User: An arginine on a helix of major sperm protein from Spiruromorpha faces two acidic side chains of this nanobody. How do mutations change the interface?

Target: MTESSAFSTTSSMLPGGIPRPIDHTPDENEFQMTLIPMTRIIFMDEDIGIKPVTTSVTIHNDTVLVQAFKVKCTSNKMFTIRPSYGIIAPNEKKSIKITFNWKDVPKDDLHFISFYHIRINENTCNMQPREIFEKYKPEGVKRILCQFKNASGQPIHQPDPKPNTEIA

Starting nanobody: EVKLVESGGGLVQPGGSLRLSCAASGFTVEYNEMGWYRQTPGKQRDLVADIESNGDIYYGDSVKGRFTISRDNTKNTVYLQMNSLKPEDTAVYYCARDEAGYPGIKKYWGQGTQVTVSS

Predicted structure:
């Protein structure tokens, strides 16, 4: 991914050619509201890959400003997001339902859900969120990786071994 | 190759109706956020209507109640039914696709179709 004027170590690849799941652009800033969960979105069900599995992410607007939000996924074939746009007032919480419905369960930490926001001001208070995101760049972005578990909480796919955890 | 082809524009009298079509190839409209935008010379494109992959629909305030967006997933086509047309609706109308998100926000546009509302 593009970044600074010089080549940086923020490339989309990890050692061994593993893609970095989240890319940054020079213009992206961190998401300024609170997301729950903020580290992983876990789809857990005995029937994952057979029937739809729904989980939720809560957006809590703990800023002092009304915010517009937009939520996207890496694959609209696999994921359905509802709502994908909205307005959220200071101290308001919104539940975003994310449904995984695909026959081939992907590896953990490959797909992600992206959360964007733009503050509402005098120029945008009469605009719908979609119009706002058409006209203005997002002011904050957060991407949260997706994981897929069976009913016992075990991965559907065995991911690469985690970096060595315990040294003898 | 991703391709969007608008059709159905033309000259119509105030109060008339037109139906715009956006035929898509190279991707599936059902899995994409699709929209209609319009532009007059020297101005930014304005959102007219949008349909999300989940089926949620949005309209611009100036067209609510007069325009209807829909899609036919079997024909891979998005429509804009435009009723009660006014001279202010005169513009080039564009179909747009908002691709599922990798970094940033990326949108693809058709070539546009002219709608002229005049007596």
């Amino acid at each position: 991914m593009t970044e600074s004027s010089a080549f940086s170590t923020t490339s989309s690849m990890l050692p061994g050619g593993i893609p970095r799941p989240i890319d940054h652009t020079p213009d992206e800033n961190e998401f300024q509201m609170t997301l729950i969960p903020m580290t992983r979105i876990i789809f857990m069900d005995e029937d994952i890959g057979i029937k739809p599995v729904t989980t939720s992410v809560t957006i809590h607007n703990d800023t002092v400003l009304v915010q517009a939000f937009k939520v996207k996924c890496t694959s609209n074939k696999m994921f359905t997001i509802r709502p994908s746009y909205g307005i959220i007032a200071p101290n308001e919480k919104k539940s975003i339902k994310i449904t995984f419905n695909w026959k081939d369960v992907p590896k953990d930490d490959l797909h992600f859900i992206s959360f964007y926001h733009i503050r509402i001001n005098e120029n945008t208070c009469n605009m719908q969120p979609r119009e706002i995101f058409e006209k203005y760049k997002p002011e904050g972005v957060k991407r949260i990786l997706c994981q897929f578990k069976n009913a016992s909480g075990q991965p559907i796919h065995q991911p690469d071994p985690k970096p060595n955890t315990e040294i003898a | 190759e991703v391709k969007l082809v608008e059709s159905g524009g033309g000259l119509v009298q105030p109060g008339g109706s037109l139906r715009l079509s956006c035929a898509a190839s190279g991707f599936t409209v059902e899995y994409n956020e699709m929209g209609w935008y319009r532009q007059t010379p020297g101005k930014q494109r304005d959102l007219v209507a949008d349909i999300e992959s989940n089926g949620d629909i949005y309209y611009g305030d100036s067209v609510k109640g007069r325009f209807t967006i829909s899609r036919d997933n079997t024909k891979n086509t998005v429509y804009l039914q435009m009723n009660s047309l006014k001279p202010e609706d005169t513009a080039v109308y564009y179909c747009a696709r908002d691709e599922a998100g990798y970094p940033g926000i990326k949108k693809y546009w058709g070539q546009g179709t002219q709608v002229t509302v005049s007596s």

Advisor: That is target Arg130, which forms salt bridges with binder Glu33 and Asp50. Numbering is sequential along each chain, not by an antibody scheme. All structures and mutation effects here come from computational predictions of the interface, not from measurements.

User: What does E33D do in CDR1?

Advisor: It comes out far ahead in the prediction. Glu33 reaches target Tyr85 and Arg130, whereas the shorter Asp33 pairs with target Lys72. The pose shifts, and binder Asp98 picks up a salt bridge to Arg130, so the acids may now be better distributed between the two positive charges. This mutant becomes the best design so far, the base for further mutations.

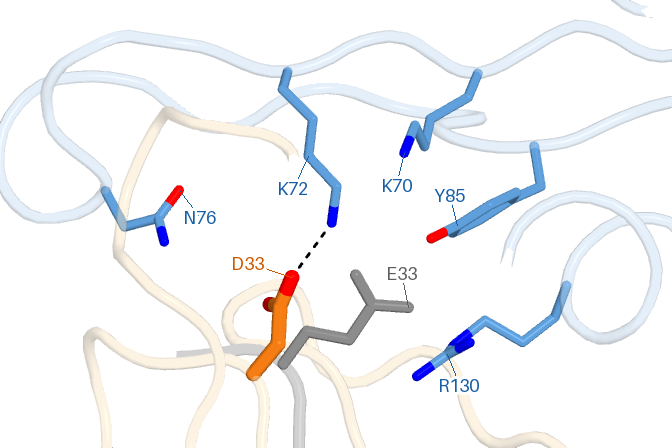
E33D with target Lys72, Tyr85 and Arg130, showing the old side chain in gray, the new in orange and the target's residues in blue. Only one of the repeated predictions is pictured each time, with dashes for its possible hydrogen bonds; the text follows the consensus of the predictions, so the two can differ.

User: What about Y58R in CDR2 with D98M in CDR3?

Advisor: The pair is predicted to destabilize the complex greatly. Tyr58 lies against target Gln128, Arg130 and Glu131, while Arg58 brings a like charge close to Arg130. Met98 gives up the salt bridge to that same arginine and only grazes it. Either change could hurt, and neither is kept.

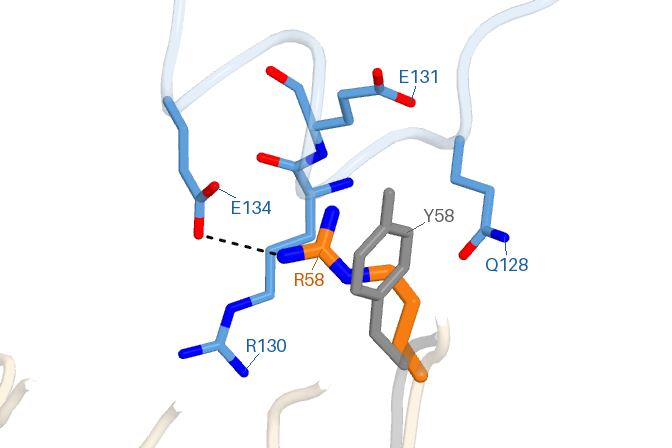
Y58R beside target Gln128, Arg130, Glu131 and Glu134.

User: And A100I with K107E, both in CDR3?

Advisor: This mutant falls behind the best design so far in the prediction. Ile100, like the alanine, makes only glancing contact around target Cys73. Glu107 loses the lysine's salt bridge to target Glu134 and finds no steady partner. The charge reversal is the likelier cause, though it is not tested alone.

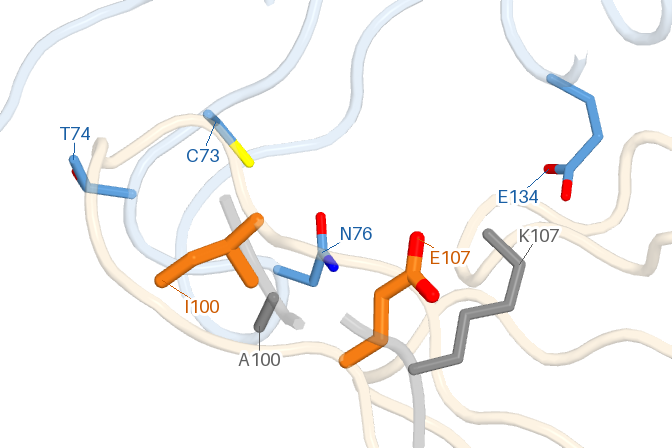
A100I and K107E with target Cys73, Thr74 and Glu134.

User: How does D98E fare?

Advisor: It is predicted to strengthen binding and joins E33D in the best design so far. Glu98 keeps the salt bridge to target Arg130, although it approaches the like charge of target Glu134. The pose shifts, and binder Glu52 trades its contacts with target Ser84 and Tyr85 for another bridge to Arg130. That added pairing may outweigh the repulsion.

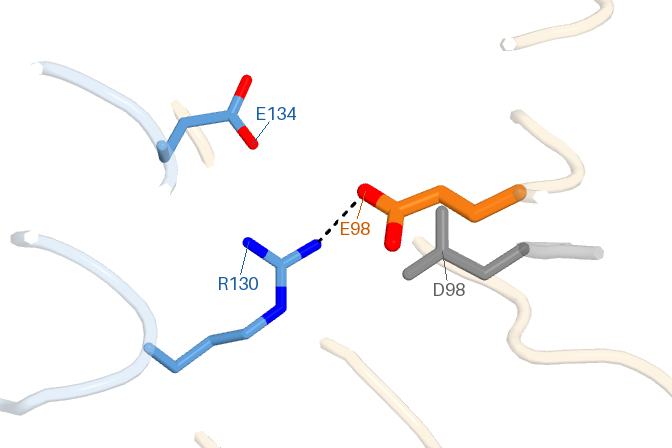
D98E beside target Arg130 and Glu134.

User: What happens with Y31D in CDR1?

Advisor: The prediction is essentially unchanged, so Tyr31 stays. The tyrosine rests against target Asn76 and Lys77 and hydrogen-bonds to Asn76 through its backbone. Aspartate retains that bond and the Lys77 contact, which suggests the ring contributes little.

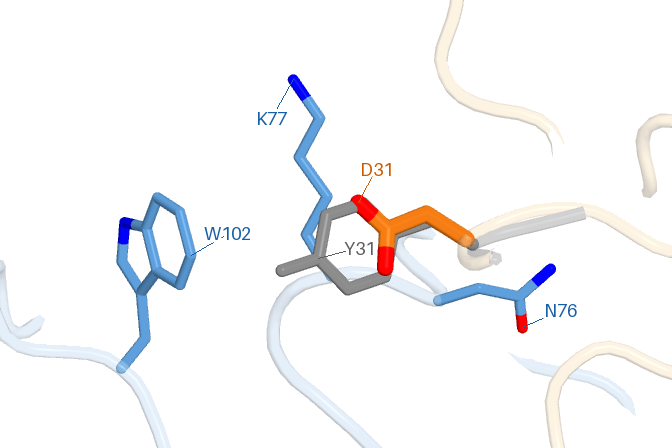
Y31D with target Asn76, Lys77 and Trp102.

User: What does E52R do in CDR2?

Advisor: Predicted binding weakens sharply. Glu52 bridges target Lys72 and Arg130, so arginine would put a positive charge between two others. Repulsion is a reasonable inference, but the mutant has no reliable modelled pose in which to check it.

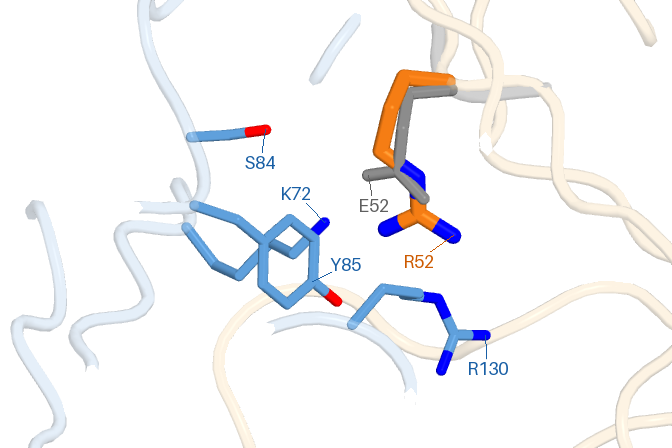
E52R laid onto the earlier design's pose, near target Lys72, Ser84, Tyr85 and Arg130.

User: How about Y58I?

Advisor: It comes out behind in the prediction. In the best design so far, Tyr58 lies against both target Tyr85 and Arg130. Isoleucine keeps only the arginine contact, perhaps because a short, branched side chain cannot span the same surface as a flat ring.

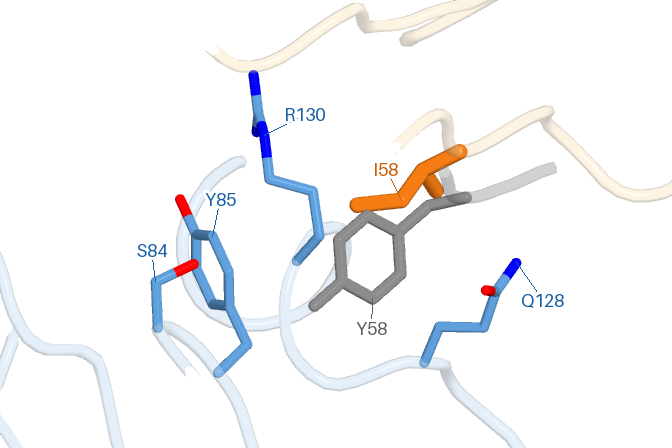
Y58I with target Tyr85, Gln128 and Arg130.

User: And Y58N?

Advisor: Asparagine is also predicted to weaken binding. It touches target Arg130 but misses Tyr85, so a small polar side chain seems no substitute for the ring either. Binder Glu52 also returns to target Ser84 and Tyr85 at the cost of its Arg130 bridge, and binder Tyr59 loses its backbone hydrogen bond to target Gln128.

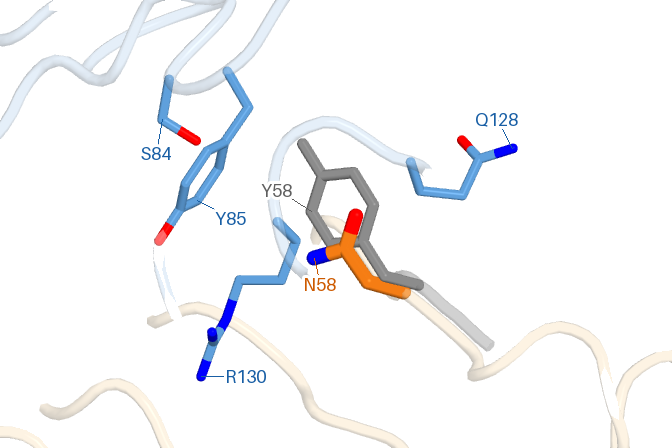
Y58N with target Ser84, Tyr85, Gln128 and Arg130.

User: What does Y31F do?

Advisor: It comes out level in the prediction and is not kept. Phenylalanine preserves the backbone bond to target Asn76 and the packing against Asn76 and Lys77, so the tyrosine's hydroxyl appears dispensable.

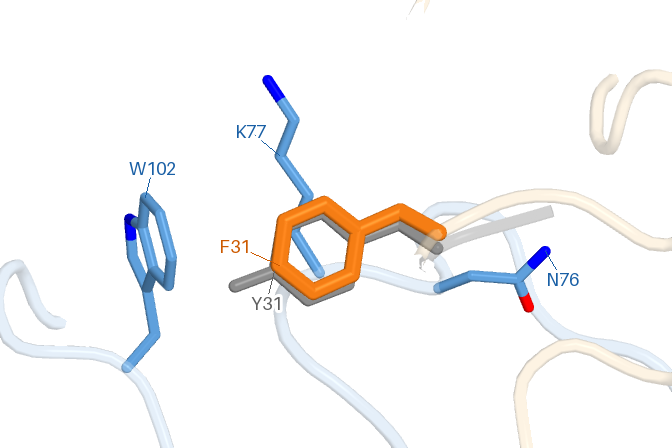
Y31F beside target Asn76, Lys77 and Trp102.

User: What about D50N in CDR2 with K107R?

Advisor: Together they are predicted to destabilize the complex severely. Asp50 presses against target Arg130 and forms a salt bridge with it, while neutral Asn50 hardly reaches it. Arg107 keeps the bridge to target Glu134 but brings its own charge near Arg130. Both mutations make that arginine's surroundings more positive, a plausible cause that cannot be assigned to either alone.

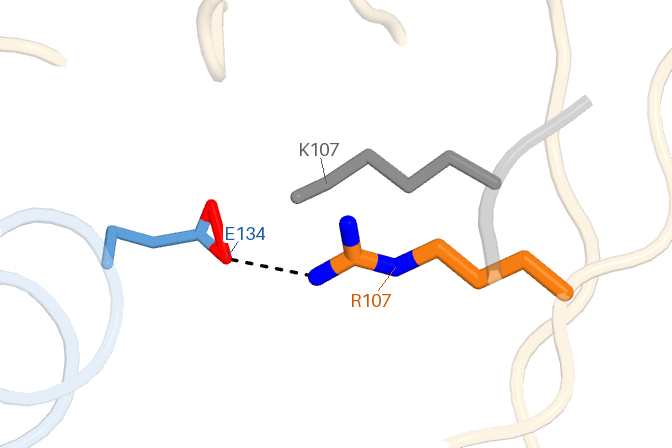
K107R with target Glu134.

User: And E52S with Y102E in CDR3?

Advisor: This mutant lands far behind in the prediction, with no dependable pose. Serine cannot replace the salt bridges from Glu52 to target Lys72 and Arg130. Tyr102 only brushes target Arg20 and Arg143, and what glutamate does there is unclear. The result fits a need for an acid at binder position 52 without isolating it.

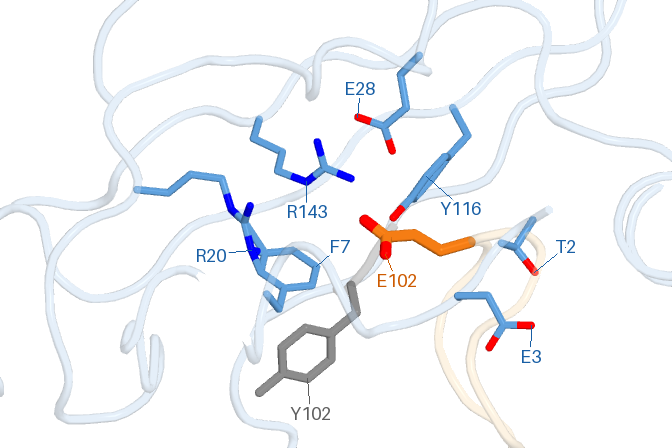
Y102E laid onto the earlier design's pose, near target Arg20, Glu28, Tyr116 and Arg143.

User: How does N54W in CDR2 fare?

Advisor: It is predicted to weaken binding greatly. The Asn54 side chain hydrogen-bonds to the backbone of target Ile81. Tryptophan replaces that bond with packing against target Thr80 and Ile81, while its backbone still bonds to target Arg82. The pose shifts, breaking the links from binder Asp33 to target Lys72 and from binder Tyr37 and Leu47 to Arg130. The bulky ring probably pushes the wider interface out of register.

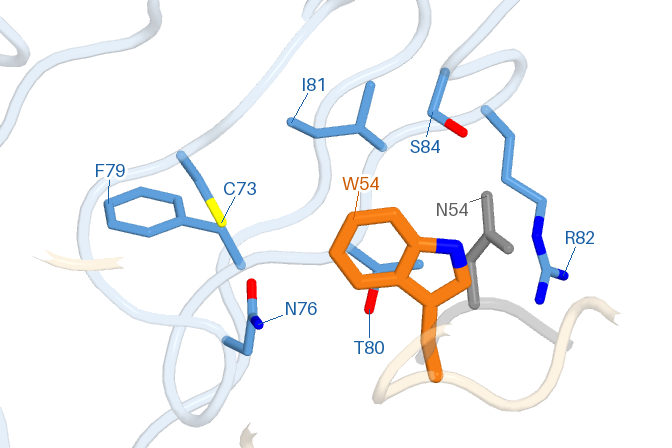
N54W with target Thr80, Ile81 and Arg82.

User: What do P103Y and I105T do in CDR3?

Advisor: They are predicted to stabilize the complex, and both enter the best design so far. Pro103 touches target Thr25, and Tyr103 extends that contact to target Pro21. Ile105 only skims target Lys70, and Thr105 has no steady partner. Binder Tyr102 also gains packing against target Thr74 and a backbone bond to target Arg143, although binder Ser53 loses a hydrogen bond to target Asn76. Broader loop packing may explain the gain, but the two mutations are not tested separately.

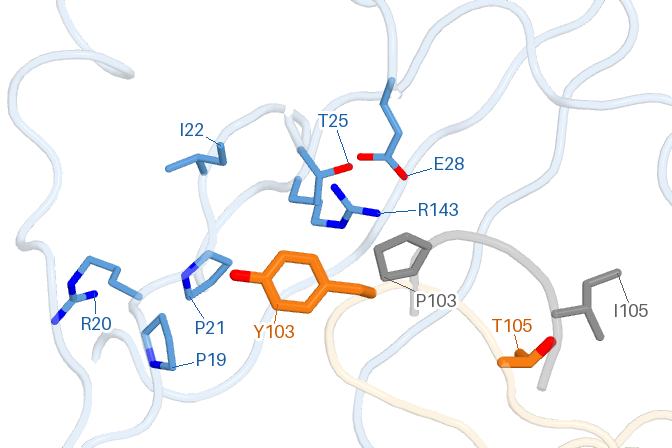
P103Y and I105T with target Pro21, Thr25 and Arg143.

User: What about D33Y with S53N in CDR2?

Advisor: Predicted binding stays about the same, so neither is carried forward. Tyr33 exchanges the salt bridge to target Lys72 for packing against target Asn76, and binder Glu52 loses its Lys72 bridge too. Asn53 touches Asn76 as the serine does, and adds hydrogen bonds to the target backbone at Asn76 and Phe79. The gains and losses may cancel.

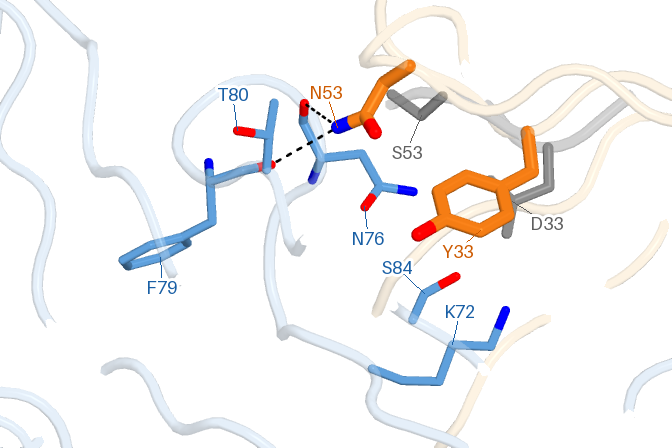
D33Y and S53N with target Lys72, Asn76 and Phe79.

User: And Y58K?

Advisor: The prediction puts it far behind. Tyr58 rests against target Arg130, and lysine would replace that ring with a like charge. No trustworthy pose emerges, so repulsion remains an inference, though it agrees with the mutant containing Y58R.

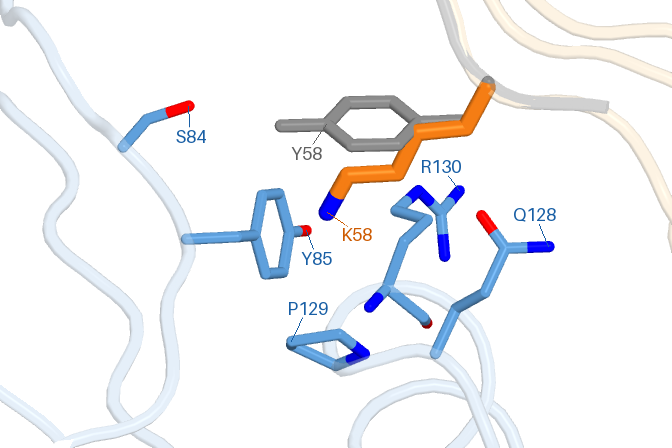
Y58K laid onto the earlier design's pose, near target Tyr85, Gln128 and Arg130.

User: What does Y31F do with Tyr103 and Thr105 in place?

Advisor: Again it makes no appreciable difference to the prediction, and Tyr31 stays. Phe31 keeps the same contacts with target Asn76 and Lys77. Binder Tyr103 gains a contact with target Arg143, to no evident benefit.

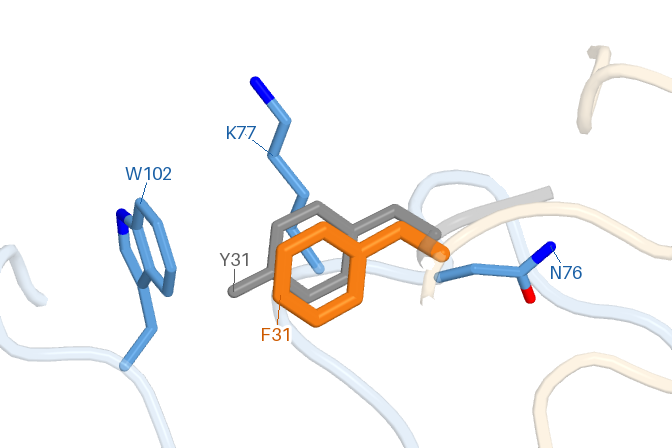
Y31F with target Asn76, Lys77 and Trp102.

User: Which design is best overall?

Advisor: The one carrying E33D, D98E, P103Y and I105T. It comes out far ahead of the start in the prediction, with a confidently modelled interface.

Its sequence: EVKLVESGGGLVQPGGSLRLSCAASGFTVEYNDMGWYRQTPGKQRDLVADIESNGDIYYGDSVKGRFTISRDNTKNTVYLQMNSLKPEDTAVYYCAREEAGYYGTKKYWGQGTQVTVSS

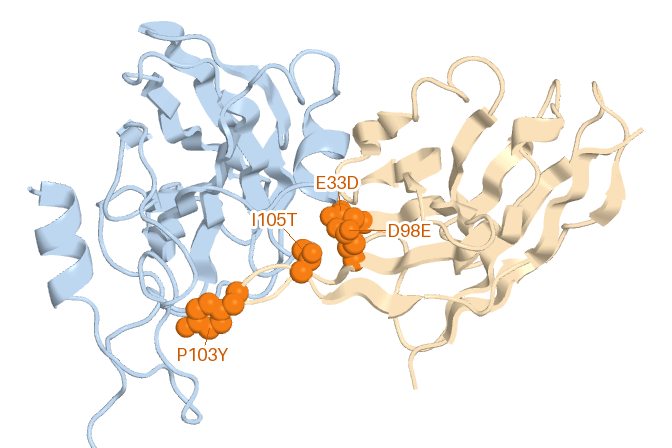
The whole final complex, with the target in pale blue, the binder in pale orange and the side chains that differ from the start as orange spheres.

User: So what does this target want from a binder?

Advisor: The predictions favor acids around its positive charges. Binder Asp50, Glu52 and Glu98 pair with target Arg130, while binder Asp33 and Glu52 pair with target Lys72. Length matters as well as charge, with aspartate preferred over glutamate at 33 and the reverse at 98. The Lys72 bridges appear replaceable when Tyr33 and Asn53 come together.

Around that core, they favor an aromatic ring at binder position 58 against Arg130, a compact hydrogen-bonding asparagine at 54 against the target backbone, and a lysine at 107 facing target Glu134. In CDR3, Tyr103 against target Pro21 and Thr25 is favored in combination with Thr105. Binder position 31, which bonds through its backbone, accepts tyrosine, phenylalanine or aspartate.

The predictions argue against adding positive charge near target Arg130, removing the acids that pair with it, shrinking binder Tyr58 or putting a bulky ring at binder position 54.